# Fitting a minibinder to an actinomycete N-acetyltransferase

The surface covered by this binder is a patch of strands and loops, with a small contribution from a helix, on an N-acetyltransferase from Actinomycetes. It mixes hydrophobic side chains with polar and charged ones.

The target sequence, possibly one domain of the protein: MTDDNRTNDPAANGDRDRDENETPVRDDNRAIPGDREIEVRDELENNRFALVVDEEYAGFAYYEKFTGMRDFTHTEIEGAFEGQGLSKILIKEALDQAIIAGDEIVATCPAVRRFIRKNPEYRDRVRVNE

The 87-residue starting minibinder: QSESSEAAREIIKKFENEVRVMHERYGGVYSDDLLLILIKYMIENLKNNPEFRRALSSPDVLEEIREILSRFFPGEDTERLMEVLEQ

Co-folded model of the target and the binder:
Amino acid sequence: MTDDNRTNDPAANGDRDRDENETPVRDDNRAIPGDREIEVRDELENNRFALVVDEEYAGFAYYEKFTGMRDFTHTEIEGAFEGQGLSKILIKEALDQAIIAGDEIVATCPAVRRFIRKNPEYRDRVRVNE
Amino acid sequence: QSESSEAAREIIKKFENEVRVMHERYGGVYSDDLLLILIKYMIENLKNNPEFRRALSSPDVLEEIREILSRFFPGEDTERLMEVLEQ
């Protein structure tokens, strides 16, 4: 019975966010020396956004794509990467990339629904009743 | 003429497939109003495709689309979706 959005639970992650231990952001998108390299890739052939940390898969945001929209259906973070605020990074970047691609957002995944509720700038872009 | 017919056929096939999948995925889990809203958005995005718009100028294509929609939705909902297509 113990499965699995529990490992991605924002409350278990202690707060909104990992604060100043997170990778500093640079305007030119280059990794700062000593920081982990974090990337989110849209893997269309697998219907997922992949979170990649130092060239290793760390999690996925799966979707079903239809003309003009994507339904985010399932989100997972690999066990070794849990508890580091990475699910927020994955979800935010996946939503931003889908929006830039011109897609409307449906969120049947609970983790994505919670993220959108906490981040009101996305609420106008989402077509799912709670 | 055969290339036009083939392009229209592919567009109709894609439309039918997406309606079927959306109906299967959302039709039993969410309200029927949500399903209709999602289908409307799909239609509006398809209308940004010039090939789709040209296909819609054909009465035969419009009737085939109406027949597809009527397999999944009641007549009133089918007509509401046809209004979106024809705008």

Each mutant was built from the best design so far, called the parent sequence, and compared with it. All structures and outcomes here were computed rather than measured, so real binding may differ.

## Mutant 1: E18R, L34M and L46Y

With E18R in the binder's first helix and L34M and L46Y in its second, binding was expected to decrease. Neither design could be placed reliably on the target, so no contacts explained the loss. The substitutions were dropped.

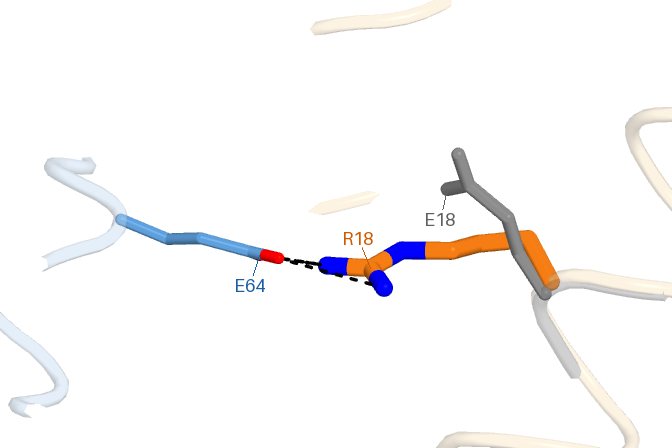
E18R near target Glu64, with the old binder overlaid on the new pose, the old side chain gray, the new one orange and the target blue. In every panel, a dashed line is a polar contact in that particular model; some don't hold up in repeat predictions, and the text doesn't count them.

## Mutant 2: N45L

N45L made the binder less sticky in the prediction. It replaced a hydrogen-bonding amide on the second helix with a hydrocarbon, but without a dependable pose the cause stayed unclear. Asn45 remained.

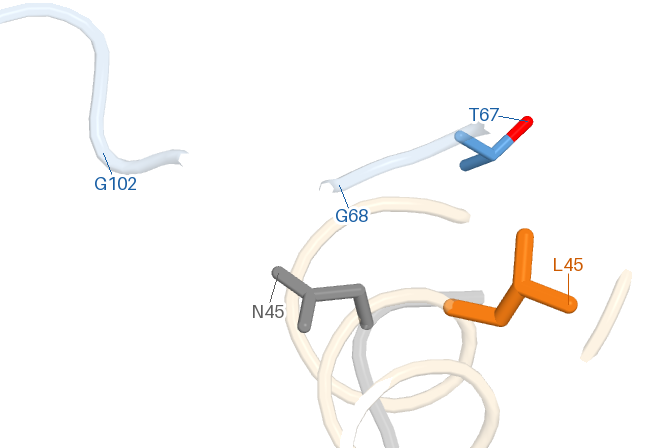
N45L near target Thr67, Gly68 and Gly102.

## Mutant 3: E18S

Carrying E18S, the binder was predicted to attach less firmly. Serine shortened this first-helix side chain and removed its charge, though the placement was too uncertain to say which mattered. Glu18 stayed.

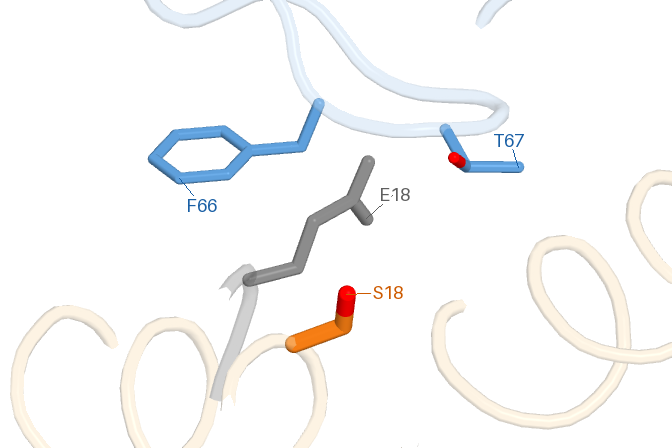
E18S beside target Phe66 and Thr67.

## Mutant 4: R25W and Y41F

The computed outcome for R25W with Y41F was roughly flat. The first helix traded a positive charge for a large aromatic group, and the second lost a hydroxyl. The binder still lacked a settled position, and the parent sequence stood.

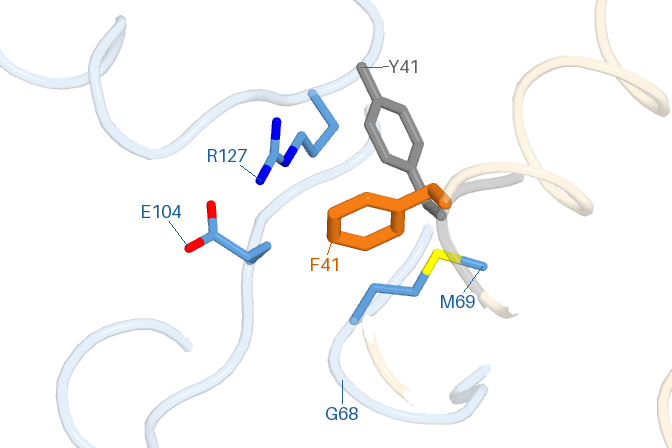
Y41F near target Gly68, Met69, Glu104 and Arg127, with the old binder overlaid on the new pose.

## Mutant 5: Y26H

Y26H was predicted to make the binder less potent at binding. It put a smaller, more polar ring on the first helix, with no trustworthy contacts to explain the result. It was discarded.

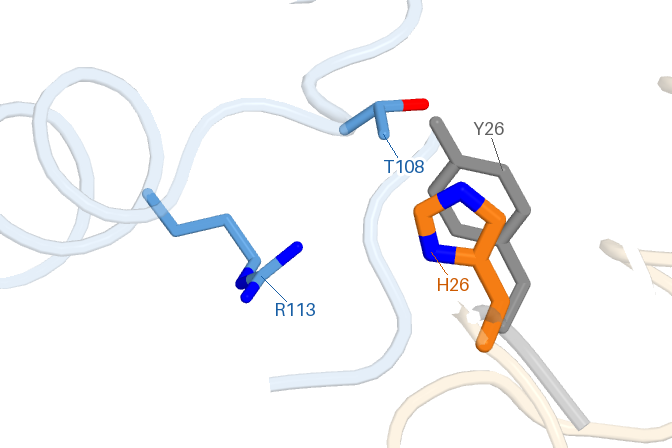
Y26H near target Thr108 and Arg113, with the old binder overlaid on the new pose.

## Mutant 6: R25H and Y41Q

For R25H with Y41Q, modelled binding was about unchanged. A defined pose did emerge, with binder His25 against target Glu64 and binder Gln41 against target Met69. Even so, the starting design remained the parent sequence.

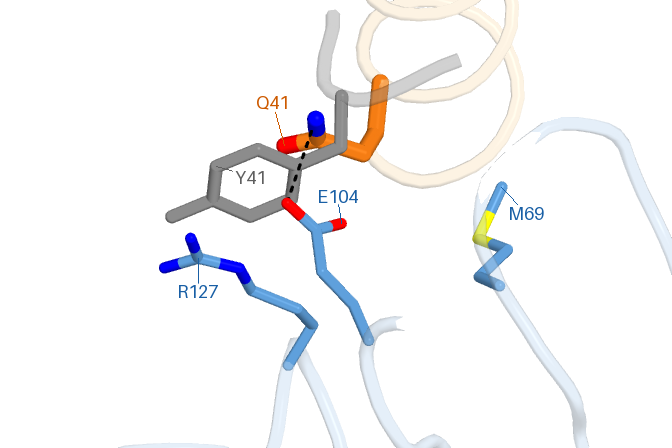
Y41Q among target Met69, Glu104 and Arg127.

## Mutant 7: L34Q

Once L34Q was introduced, binding was expected to increase. Unlike its parent, this mutant had a defined pose, although Gln34 on the second helix only grazed target Val128 and Glu130. An amide may suit a partly exposed position better than leucine, but such light contacts explained little. L34Q was carried forward.

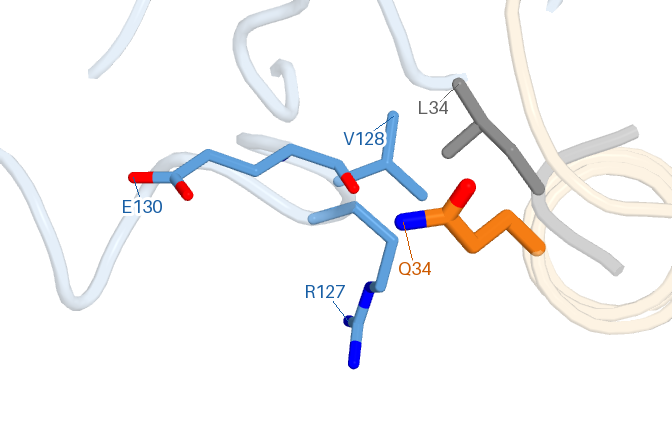
L34Q beside target Arg127, Val128 and Glu130.

## Mutant 8: R25M and M42E

Together, R25M and M42E left the modelled binder far less sticky. In the parent sequence, Arg25 formed a salt bridge with target Glu64, while Met42 brushed target Thr67 and Met69. The mutant lost its reliable placement and was dropped. Removing the charge pair, adding an acid near Met69, or both could have been responsible.

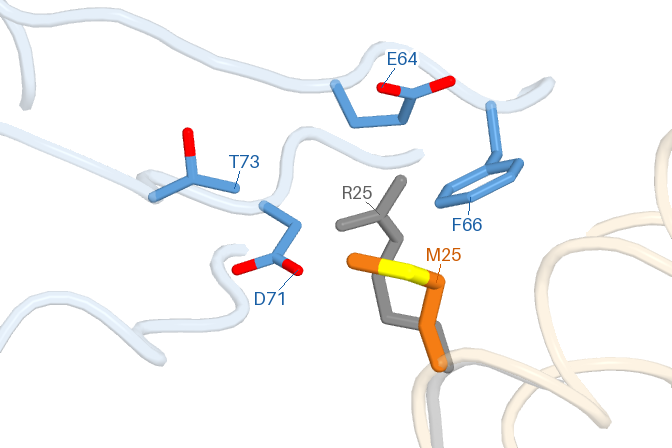
R25M overlaid on the earlier pose, near target Glu64, Phe66, Asp71 and Thr73.

## Mutant 9: R25H

With R25H alone, the binder was expected to hold on less firmly. The pose became uncertain, and Arg25 was retained. Histidine is shorter than arginine and mostly neutral, so this particular parent may have depended on the salt bridge to target Glu64. Histidine had reached Glu64 in mutant 6, suggesting that the surrounding sequence mattered.

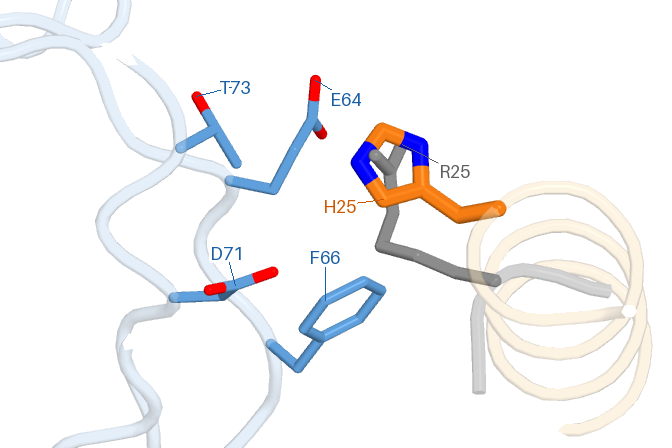
R25H near target Glu64, Phe66, Asp71 and Thr73.

## Mutant 10: V21K, R25Y and L38R

The computed effect of V21K, R25Y and L38R was strongly negative. Binder Val21 had rested on target Phe66, Arg25 had paired with Glu64, and Leu38 had lain against target Arg127 and Val128. No dependable pose survived. Two packing residues became charged as the salt bridge was removed, so the blame could not be divided. All three were rejected.

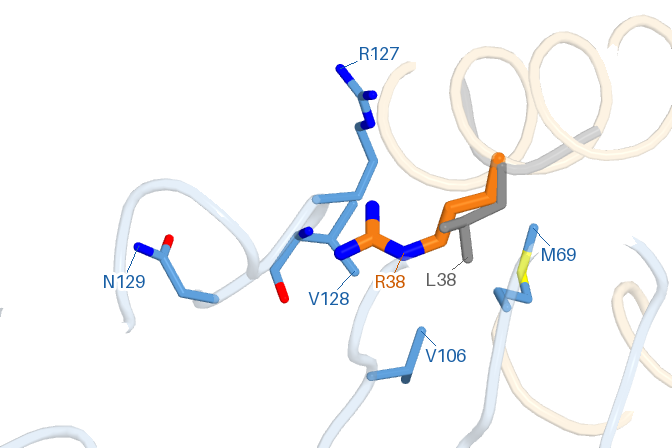
L38R overlaid on the earlier pose, near target Met69, Val106, Arg127 and Val128.

## Mutant 11: M42L

M42L yielded a binder predicted to be more potent. Like methionine, Leu42 only skimmed target Thr67 and Met69, though it also brushed Phe66. Elsewhere, binder Val21 gained packing against target Glu64, and Asn45 gained a hydrogen bond to the Thr67 backbone, while binder Tyr41 lost its packing against Gly68 and Glu104. The branched side chain may have helped the helices settle differently. M42L joined the parent sequence.

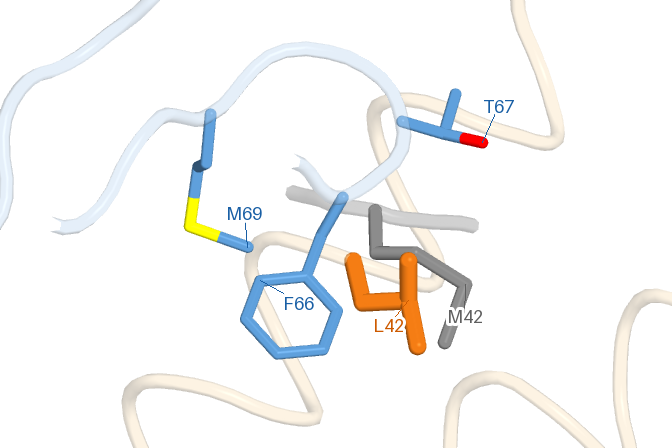
M42L beside target Phe66, Thr67 and Met69.

## Mutant 12: M22R

M22R rendered the binder far less sticky in the model. Met22 on the first helix had pressed against target Phe66, and with arginine the placement became unreliable. A charged group was probably costly at this hydrophobic contact. Met22 was kept.

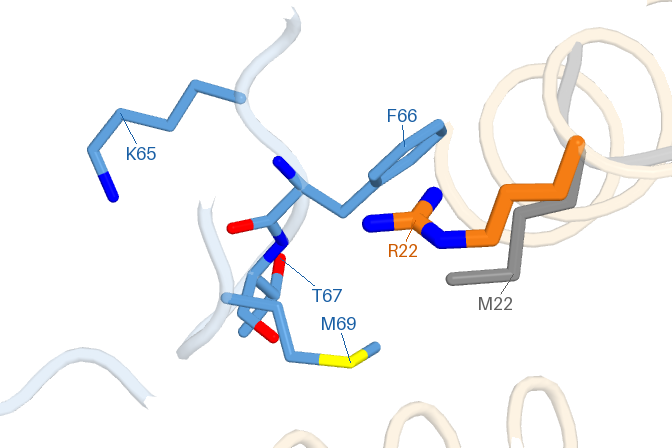
M22R overlaid on the earlier pose, near target Lys65, Phe66, Thr67 and Met69.

## Mutant 13: I12L and Y41Q

Carrying I12L and Y41Q, the binder was predicted to attach more firmly. Position 12 on the first helix made no consistent target contact either way. Tyr41 had leaned on target Met69 and Arg127, whereas Gln41 packed against Met69 and Glu104 and hydrogen-bonded to Arg127.

Binder Ile37 also gained contact with target Val128, and Asn45 a hydrogen bond to the target's Gly68 backbone. These contacts pointed toward Y41Q, though an indirect effect of I12L could not be excluded. Both were carried forward.

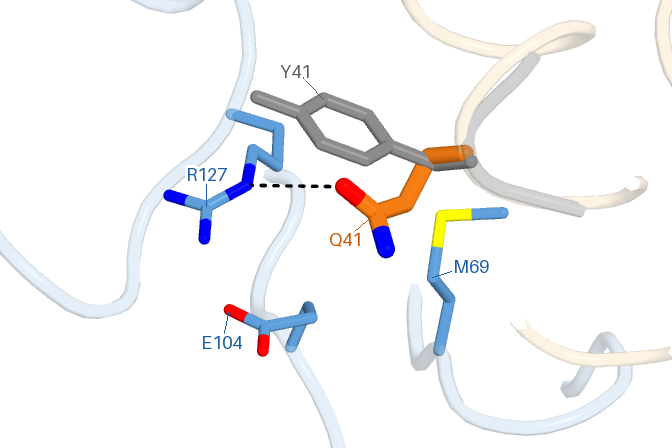
Y41Q beside target Met69, Glu104 and Arg127.

## Mutant 14: L38A

Computed against the parent sequence, L38A was sharply negative for binding. Leu38 had sat against target Val128, but alanine scarcely reached Val128 or Met69. Binder Tyr26, Tyr30 and Gln41 also lost their packing against target Phe66, Val106 and Glu104, respectively. Leucine's bulk seemed to support the wider interface, and it stayed.

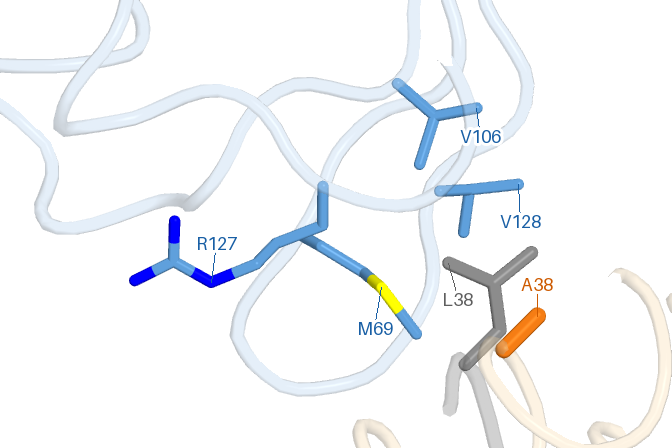
L38A near target Met69, Val106, Arg127 and Val128.

## Mutant 15: R25H, Y26L and N49T

R25H, Y26L and N49T together were predicted to make binding more potent. In this parent, Arg25 no longer paired with target Glu64 and merely grazed Asp71 and Thr73, whereas His25 packed against Glu64 and hydrogen-bonded to it. Binder Tyr26 had contacted target Phe66 and hydrogen-bonded to Asp71, while Leu26 only brushed Asp71 and Thr108. Position 49, in a binder loop, had no lasting contact before or after.

Unlike in mutant 9, there was no salt bridge to lose, which may explain why histidine now fitted. No substitution could be credited alone, and all three were kept.

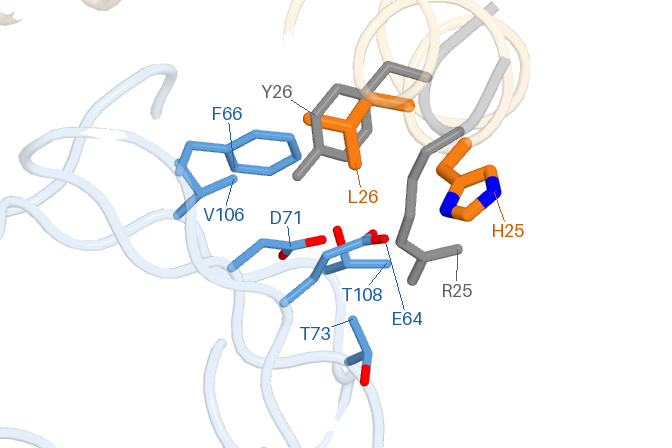
Y26L and R25H near target Glu64, Phe66, Asp71, Thr73, Val106 and Thr108.

## Mutant 16: E18A and Q41Y

For E18A with Q41Y, predicted binding deteriorated greatly. Binder Glu18 had lain against target Phe66 and hydrogen-bonded to both the backbone and side chain of Thr67, while Gln41 had contacted Met69 and Glu104. The mutant had no settled pose. Alanine's side chain cannot form those bonds, and tyrosine reversed part of mutant 13, so either could have contributed. Neither was kept.

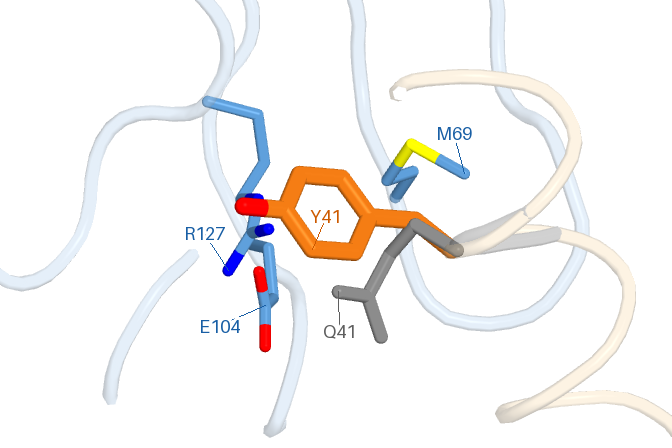
Q41Y overlaid on the earlier pose, near target Met69, Glu104 and Arg127.

## The final design

The best design was mutant 15, which carried I12L, R25H, Y26L, L34Q, Y41Q, M42L and N49T. It was predicted to bind far better than the starting design, with a confidently modelled interface.

Its sequence: QSESSEAAREILKKFENEVRVMHEHLGGVYSDDQLLILIKQLIENLKNTPEFRRALSSPDVLEEIREILSRFFPGEDTERLMEVLEQ

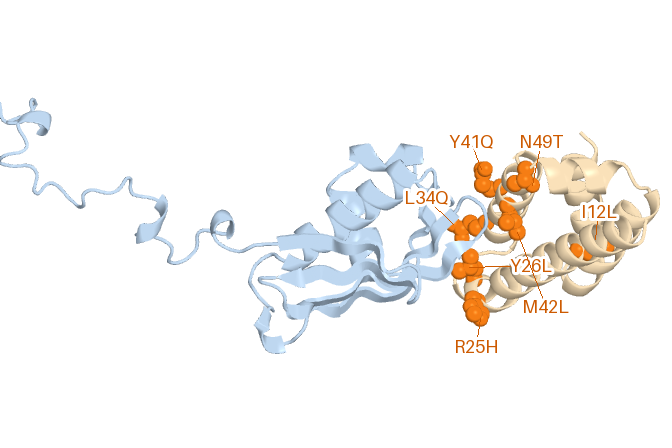
The final complex, with the target pale blue, the binder pale orange and side chains that differ from the start as orange spheres.

## What this target wants

The predictions favored hydrophobic packing from two binder helices. On the first, Val21 and Met22 covered target Phe66. On the second, Ile37 and Leu38 met target Val128, while Leu42 and Leu46 rested on Thr67. Between the helices, binder Tyr30 packed against target Val106 and Val128 and hydrogen-bonded to Thr108 and Arg113, although it was never varied.

Around that packing, the models favored polar side chains. Binder Glu18 and Asn45 hydrogen-bonded to the target loop containing Thr67 and Gly68, and glutamine suited binder positions 34 and 41. Position 25 did best with a polar partner for target Glu64, either arginine or histidine depending on the surrounding sequence.

The predictions argued against arginine at binder position 22, alanine at 38, serine at 18, histidine at 26 and leucine at 45. Charges at positions 21, 38 and 42 also looked unfavorable, though they were tested only alongside other substitutions.